Reading a minibinder against a CheW-like domain, one round at a time

Our target today is a CheW-like domain-containing protein from Bacteria, a relative of the adaptor proteins known from bacterial chemotaxis: MNNDTVGRTPRRWLEPSTALNRFKPPPGIAGGLVATENRRARYGFRIGGIGLLIDQKTTSEVLERWVVYPLPNVPPWFPGLINLRGNLAPVFDMKQFLQLEEGSREKRWLLVLDQDEGAVGLFIDGLPRPAITRQTLSRLPPLAAALRPHIAGGYVQDEHVWLEFDHRSFFRTLGGQVAEMP

And here is where we begin, a minibinder of 73 residues: MEEEEEEEIRELVESIIFLALMLARRKNSPSPYKYIKEAKKILKEYAKKGGPEAIRKLRKLQRELLREIFKRR

Predicted complex (target, then binder):
């Protein structure tokens, strides 16, 4: 028996009636990391052995440290919410959702895609890397059924593959599954 | 046990507060205060009558908030 939330939760619990009476809107936003500055360069990230490209039209930032606010009665691949300078955003564990085995020795980072109410966080293996997207794939590799509908194509760089990933479509599906749970 | 009930209630109320905070920042969303008001009502009922019905109602309220948060826009 382990409680996944023990090492990550703040200890600011209040008596429930007191906590409800203290409900306040979140404070304003301070500055963040700089978005990608070179639109011709593509960046990708890894989830286990899968390389995924960051959409050229999205902003992204990477966090080394974070605090996840867990929620009860949600799937384990939805660890909870993160506070991004006053905005709460959902965090998803794609590796757990896709049932990928742990094989990476790389440090785990939190990648945030999009901004404000559209922002979503996900755990990634290592930092995002530049991707050379010159040589297209003629055939996609075998992909988990849950991922495949969100992959529009891909590229080969040396012996590595970068997949064209529609994160908005993917995380909309995950959010829908959270919402439809009994 | 009543101690397990109290812990679950605390977790549910905290969840409702965080989801309401998330909803409060979104444009064109329903007011989160109705969910906070309902949670307060449920807790008053719990203080008078005890736990299992309160837990059921808080779970339902949490589910309603999750549906609103992840509602297709």
């Amino acid at each position: 028996m382990n409680n996944d939330t023990v090492g990550r939760t703040p200890r600011r619990w209040l008596e429930p009636s007191t906590a409800l009476n203290r409900f306040k809107p979140p404070p304003g936003i301070a500055g963040g990391l700089v978005a990608t500055e070179n639109r011709r360069a593509r960046y990708g990230f890894r989830i286990g052995g899968i390389g995924l490209l960051i959409d050229q039209k999205t902003t992204s930032e990477v966090l080394e440290r974070w605090v996840v606010y867990p929620l009860p009665n949600v799937p384990p691949w939805f660890p909870g919410l993160i506070n991004l300078r006053g905005n709460l955003a959902p965090v998803f564990d794609m590796k757990q959702f896709l049932q990928l085995e742990e094989g990476s020795r790389e440090k785990r980072w939190l990648l945030v895609l999009d901004q404000d109410e559209g922002a979503v966080g996900l755990f990634i293996d290592g930092l995002p890397r530049p991707a050379i997207t010159r040589q297209t794939l003629s055939r996609l590799p075998p992909l988990a059924a849950a991922l495949r509908p969100h992959i529009a194509g891909g590229y080969v760089q040396d012996e590595h593959v970068w997949l064209e990933f529609d994160h908005r479509s993917f995380f909309r599906t995950l959010g829908g599954q959270v919402a439809e749970m009994p | 046990m009543e101690e397990e009930e109290e812990e679950e209630i605390r977790e549910l109320v905290e969840s409702i507060i965080f989801l309401a905070l998330m909803l409060a920042r979104r444009k064109n969303s329903p007011s989160p205060y109705k969910y906070i008001k309902e949670a307060k009502k449920i807790l008053k009922e719990y203080a008078k009558k005890g736990g299992p019905e309160a837990i059921r109602k808080l779970r339902k309220l949490q589910r309603e908030l999750l549906r609103e948060i992840f509602k297709r826009r």

Let me show you the site. On the target, strand residues L81, L88, P90 and F92 make a greasy surface, with F78 beside them. The loop from Y69 to N73 runs along one side, E117 lies in another loop, and a helix brings G175, V178 and A179. The binder answers with two helices. From helix 1, L12 and S15 pack on P72, F18 on Y69, and M22 on L81, L88 and P90, while R25 hydrogen-bonds to N87. From helix 3, R63 reaches backbone groups of N73, V178 and M181, and F70 sits among F78, P90, F92, G175 and V178.

One caution before we start: every structure and every ranking here comes out of a computer model, and nobody has tested any of it at the bench.

In each round I name the mutations first, so pause there and make your guess. Each round is compared with the parent, meaning the best design so far.

1. Round 1 is R25Q, on helix 1. Predicted binding affinity following R25Q turns out lower, so the parent stays. In the parent, the binder's R25 packs on the target's N87 and hydrogen-bonds to it. Q25 still packs on N87, but its hydrogen bond now goes to the backbone of L88. M22 also picks up A89. Contacts are swapped rather than simply lost, so my guess is that the missing positive charge matters.

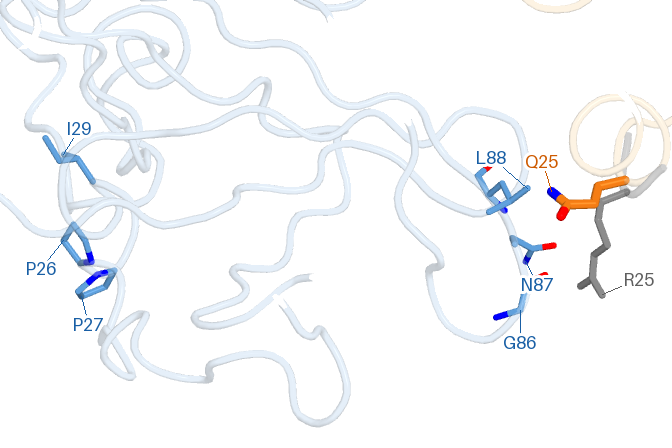
R25Q in close-up, with the old side chain in gray, the new one in orange and target residues, including N87 and L88, in blue. Throughout, dashed lines are the polar contacts of just the one model drawn; the discussion ignores those that don't recur across predictions.

2. Round 2 brings four mutations together: I17V on helix 1, Y33F on helix 2, and R63A and F70Q on helix 3. When they are introduced, the complex with the target is predicted to be far weaker, and the parent stays. I17 and Y33 have no steady target contact to lose. R63 gives up its backbone hydrogen bonds, and F70 its place among F78, P90, F92, G175 and V178. The model offers no trustworthy pose for the variant, so its new contacts can't be read. A polar glutamine probably suits that greasy pocket poorly, but this round can't separate F70Q from the other three.

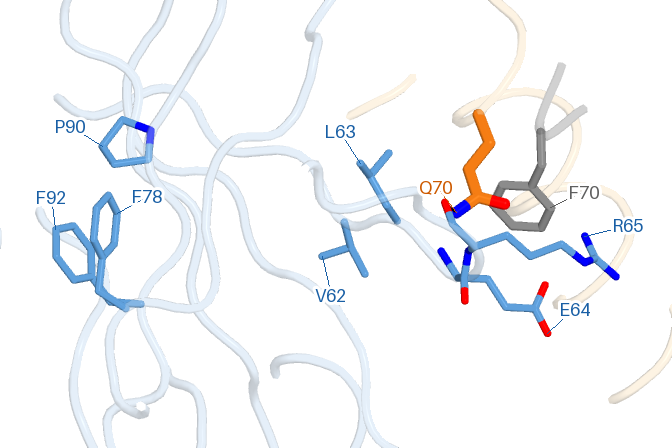
F70Q in close-up, with target residues F78, P90 and F92 among those drawn.

3. Round 3 is another set of four, all on helix 1: R10M, F18Y, A20S and M22K. All told, the combined variant is predicted to bind the target far more weakly, and the parent stays. R10 and A20 have no steady contact before or after. Y18 still packs on Y69, as F18 did. M22 packs on L81, L88 and P90, whereas K22 keeps only L88. Away from the mutations, R63 trades its bond to the V178 backbone for one to P182. A charged lysine on a greasy patch is a likely culprit, though nothing here isolates it.

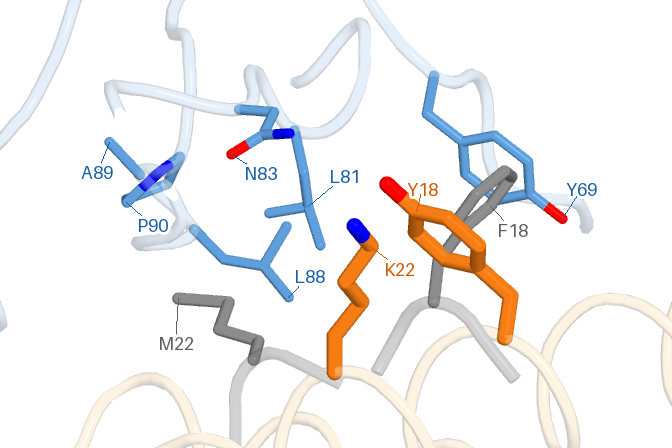
M22K and F18Y in close-up, with target residues Y69, L81, L88 and P90 among those drawn.

4. Round 4 is L65V, on helix 3. With L65V, the predicted hold of the binder on the target loosens, and the parent stays. Neither L65 nor V65 has a steady contact with the target, and the one change nearby is a gain, R59 now packing on N73. So the contacts don't explain this result. Valine is smaller than leucine, and the loss may lie within the binder itself.

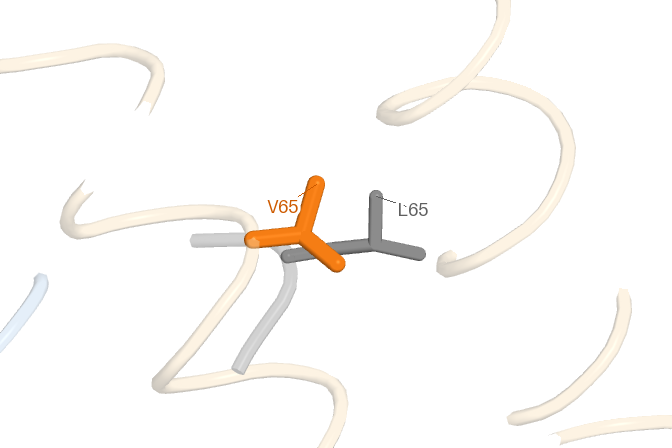
L65V in close-up, where no target residue is close enough to be drawn.

5. Round 5 is R63Q, on helix 3. Predicted binding affinity following R63Q turns out about unchanged, so the parent stays. R63 hydrogen-bonds to the backbone of N73, V178 and M181 and packs on M181. Q63 bonds to the backbone of V178, A179 and M181 instead. Glutamine is shorter and uncharged, yet still polar, and that seems to be enough for this stretch of exposed backbone.

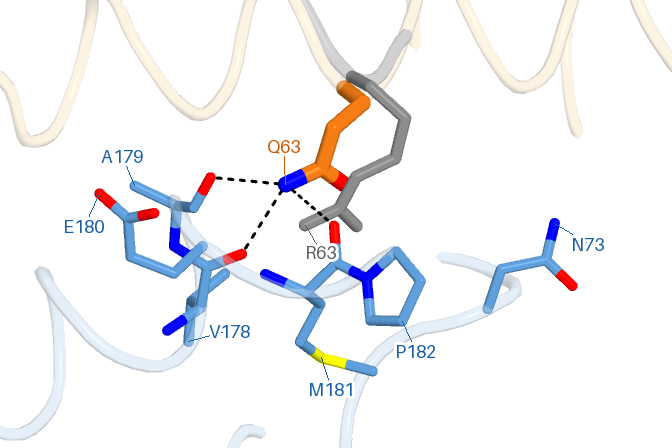
R63Q in close-up, with target residues N73, V178, A179 and M181 among those drawn.

6. Round 6 is R59I, also on helix 3. When R59I is introduced, the complex with the target is predicted to be tighter, and this variant becomes the new parent. Yet there is little to see at the interface: R59 only grazes N73 of the target, and I59 does the same. The contacts leave the gain unexplained.

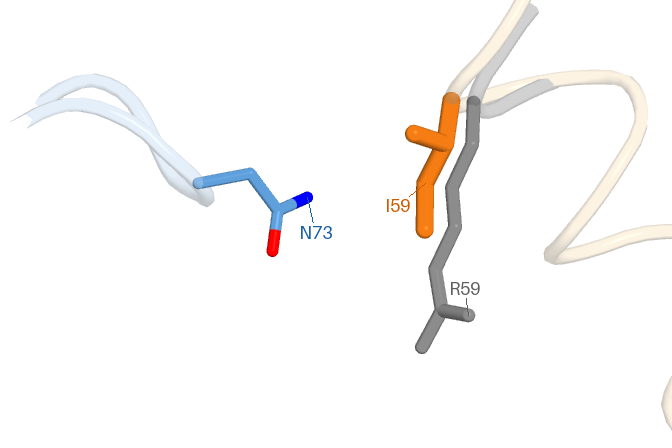
R59I in close-up, with target residue N73 drawn.

7. Round 7 is F18L, on helix 1. All told, the F18L variant is predicted to bind the target more strongly, and it takes over as the parent. F18 packs on Y69 alone, while L18 packs on both Y69 and L88. The smaller, still greasy side chain probably shares this spot better with its neighbors.

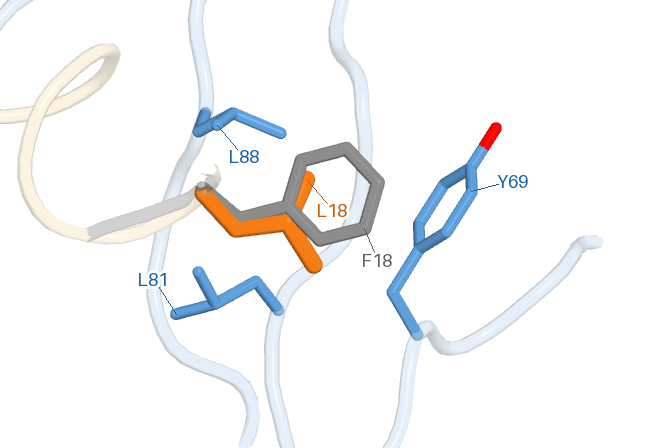
F18L in close-up, with target residues Y69, L81 and L88 drawn.

8. Round 8 makes four mutations at once: M22L on helix 1, and Q62L, R63F and F70L on helix 3. With all four, the predicted hold of the binder on the target loosens badly, and the parent stays. Four contact residues change together here. M22 covers L81, L88 and P90; Q62 and R63 hydrogen-bond to target backbone; F70 fills its pocket beside F78 and F92. The variant has no pose we can rely on. Leucine and phenylalanine side chains can't make the hydrogen bonds of Q62 and R63, which may be part of the cost, but the blame can't be divided.

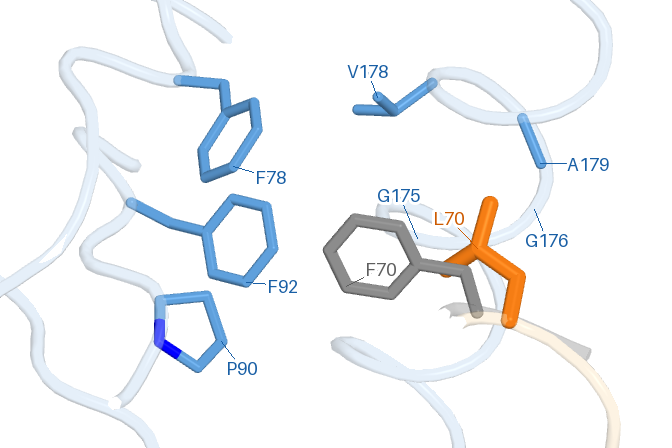
F70L in close-up, the variant laid onto the earlier design's pose, with target residues F78, P90, F92 and V178 among those drawn.

9. Round 9 is R25K, back on helix 1. Predicted binding affinity following R25K turns out about unchanged, and the parent stays. R25 now hydrogen-bonds to N87 and to the backbone of G86, and K25 merely brushes both residues. Losing those bonds costs little in the prediction. Lysine keeps the positive charge that glutamine lacked in round 1, which fits the idea that charge counts here.

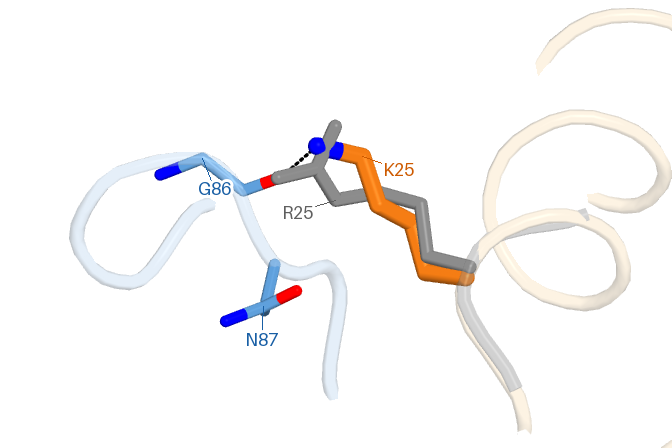
R25K in close-up, with target residues G86 and N87 drawn.

10. Round 10 combines E11H on helix 1, R26Y in the loop after it, and I59V and R63Q on helix 3. When the four are introduced, the complex with the target is predicted to be tighter, and this variant becomes the parent. E11 hardly meets P72, while H11 packs on P70 and P72 and hydrogen-bonds to the P70 backbone. R26 packs on E117; Y26 does too, and adds a bond to its backbone. V59 touches N73 only lightly. Q63 bonds to the backbone of V178, A179 and M181, much as in round 5. Nearby, L19 gains L81, M22 gains A89 and Q62 gains P72. The new contacts at 11 and 26 may help, but the credit belongs to the set.

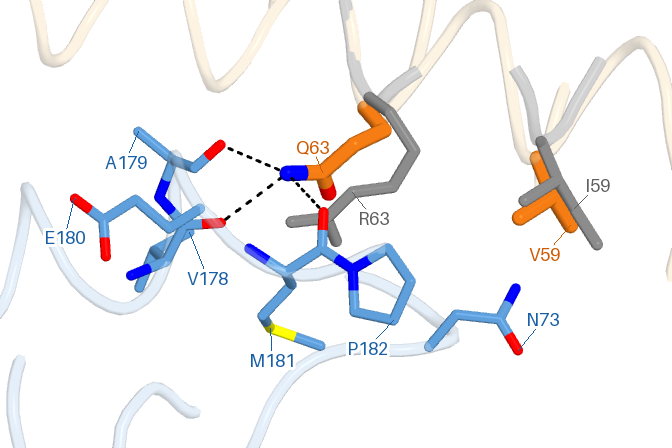
R63Q and I59V in close-up, with target residues N73, V178, A179 and M181 among those drawn.

11. Round 11 is M22Y, on helix 1. All told, the M22Y variant is predicted to bind the target more weakly, so the parent stays. M22 packs on L81, L88 and A89; Y22 keeps the two leucines and loses A89. L19 also loses L81, and L66 loses F78. Tyrosine's bulky ring is probably a poorer fit than methionine's slim, flexible chain.

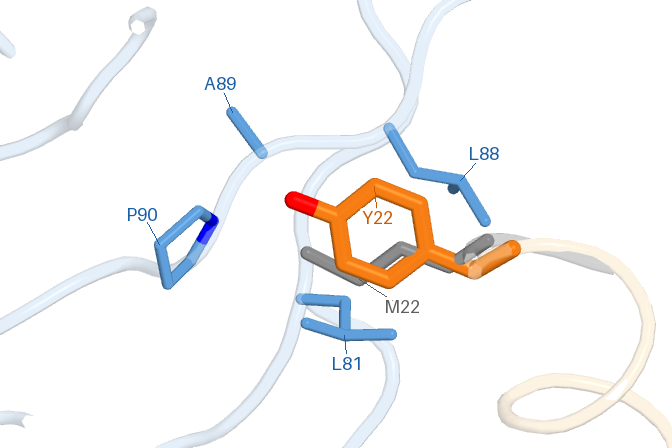
M22Y in close-up, with target residues L81, L88, A89 and P90 drawn.

12. Round 12 is L19Y, one helix 1 position we haven't touched yet. With L19Y, the predicted hold of the binder on the target loosens severely, and the parent stays. L19 packs on L71 and L81, and for Y19 the model finds no dependable pose. Tyrosine is larger and more polar than leucine, and there may be no room for it between those two.

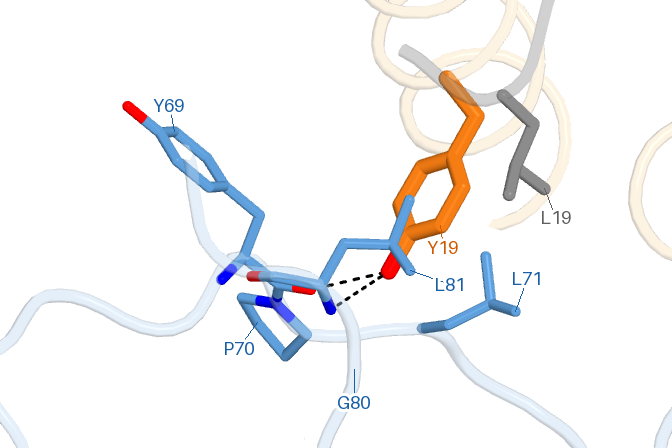
L19Y in close-up, with target residues L71 and L81 among those drawn.

13. Round 13 is M22I. Predicted binding affinity following M22I turns out far lower, and the parent stays. I22 still packs on L81 and L88 but loses A89. L19 drops both L71 and L81, Q63 stops packing on M181, and E14 gains a hydrogen bond to Y69. Isoleucine is greasy too, but shorter and branched, so shape seems to matter here as well as greasiness.

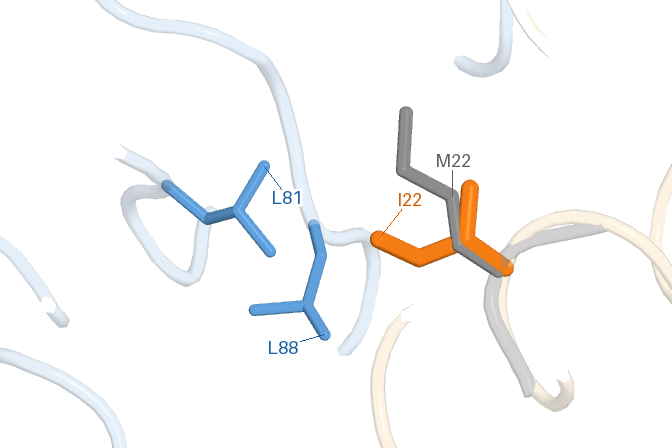
M22I in close-up, the old binder laid onto the new pose, with target residues L81 and L88 drawn.

14. Round 14 is Y26F, in the loop. When Y26F is introduced, the complex with the target is predicted to be about the same, and the parent stays. Y26 packs on E117 and hydrogen-bonds to its backbone; F26 keeps the packing alone. Phenylalanine lacks the hydroxyl, so that bond appears to add little.

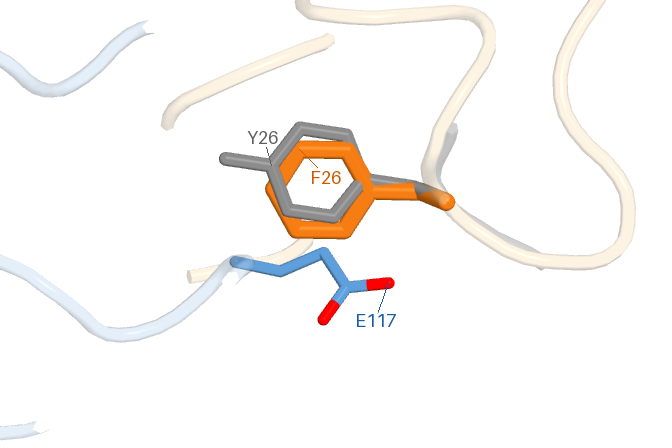
Y26F in close-up, the old binder laid onto the new pose, with target residue E117 drawn.

15. Round 15 is L18F, which puts back the starting residue. All told, the L18F variant is predicted to bind the target far more weakly, and the parent stays. L18 packs on Y69 and L88, and F18 comes with no pose worth trusting. The larger ring probably crowds the site, in line with round 7, though the surroundings have changed since then.

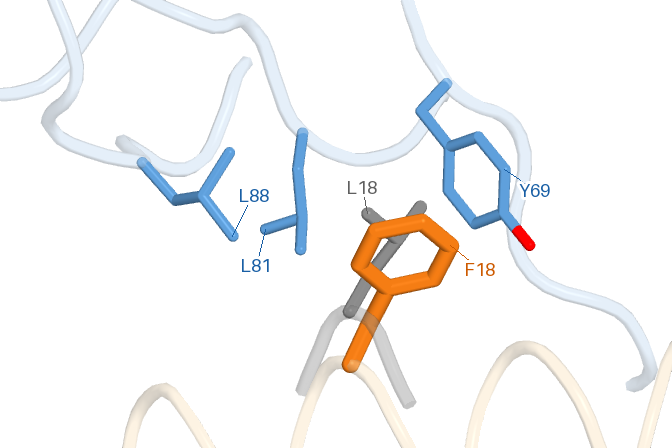
L18F in close-up, with target residues Y69, L81 and L88 drawn.

16. Round 16 is S15R, on helix 1. With S15R, the predicted hold of the binder on the target loosens drastically, and the parent stays. S15 is a small residue packed on P72. R15 is long and charged, and again no convincing pose appears. Most likely there is too little space for it against the proline.

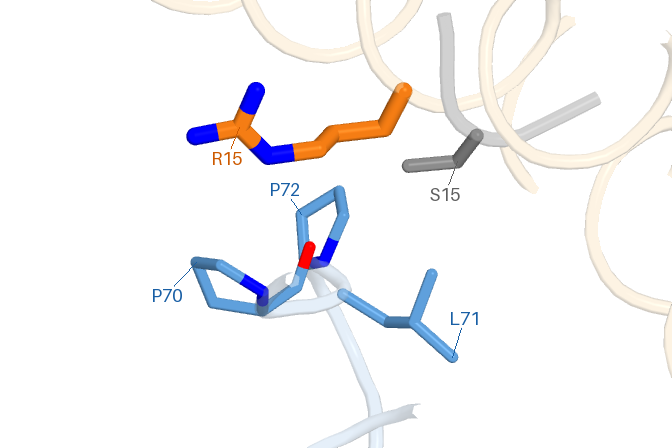
S15R in close-up, with target residues P70, L71 and P72 drawn.

17. Round 17 is Y26W. Predicted binding affinity following Y26W turns out lower, and the parent stays. W26 packs on E117 but loses the backbone hydrogen bond. F26 lost that bond too and held level, so tryptophan's extra bulk is the likelier problem.

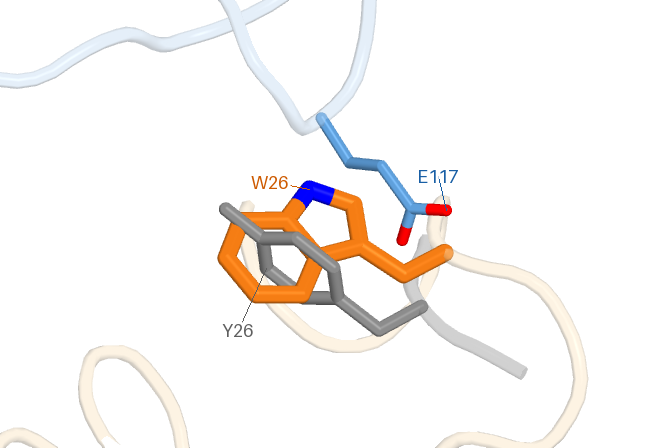
Y26W in close-up, with target residue E117 drawn.

18. Round 18 is H11V, on helix 1. When H11V is introduced, the complex with the target is predicted to be about the same, and the parent stays. H11 packs on P70 and P72 and bonds to the P70 backbone; V11 packs on P72 only, and L66 loses F78. Contact with P72 may be most of what this position offers.

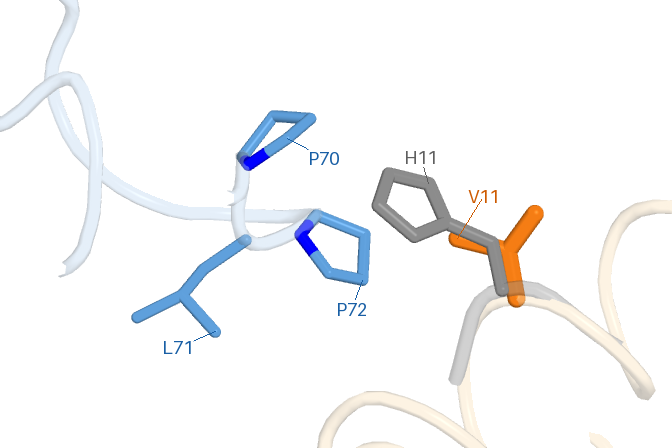
H11V in close-up, with target residues P70, L71 and P72 drawn.

So the best design overall is the parent set in round 10. It carries H11, L18, Y26, V59 and Q63, and it is predicted to bind far more strongly than the starting design: MEEEEEEEIRHLVESIILLALMLARYKNSPSPYKYIKEAKKILKEYAKKGGPEAIRKLVKLQQELLREIFKRR

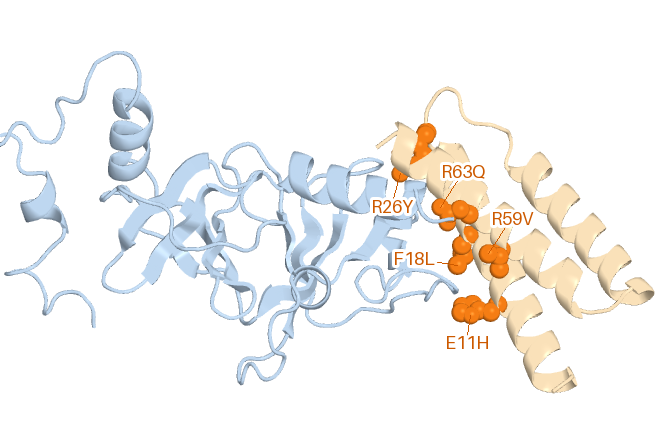
The whole final complex, with the target in pale blue, the binder in pale orange and the side chains that differ from the start as orange spheres.

What does this target want from a binder? The predictions favor a helix 1 that lays a closely fitted greasy face on Y69, L71, L81 and L88. Leucine suits position 18 better than phenylalanine, and position 19 rejects tyrosine. Position 22 favors methionine over tyrosine or isoleucine; lysine and leucine were tried there only in losing groups. Position 15, against P72, should stay small and uncharged.

Around the edge, the predictions are more forgiving. Position 25 favors a positive charge, arginine or lysine, over glutamine. Position 26 accepts tyrosine or phenylalanine beside E117, but not the bulk of tryptophan. Position 11 takes histidine or valine equally well.

On helix 3, position 63 works with arginine or glutamine, either of which can reach the target's backbone. F70 fills the pocket between F78, F92 and V178, and both groups that replaced it fared far worse, so keeping it is sensible, if unproven. Positions 59 and 65 matter for reasons the contacts don't show: isoleucine beats arginine at 59, and leucine beats valine at 65.

What to avoid, then, is extra bulk or charge where helix 1 meets the target closely. And don't judge a mutation by its hydrogen bonds alone: several disappear here at almost no predicted cost, while small changes of shape in the greasy core cost a great deal.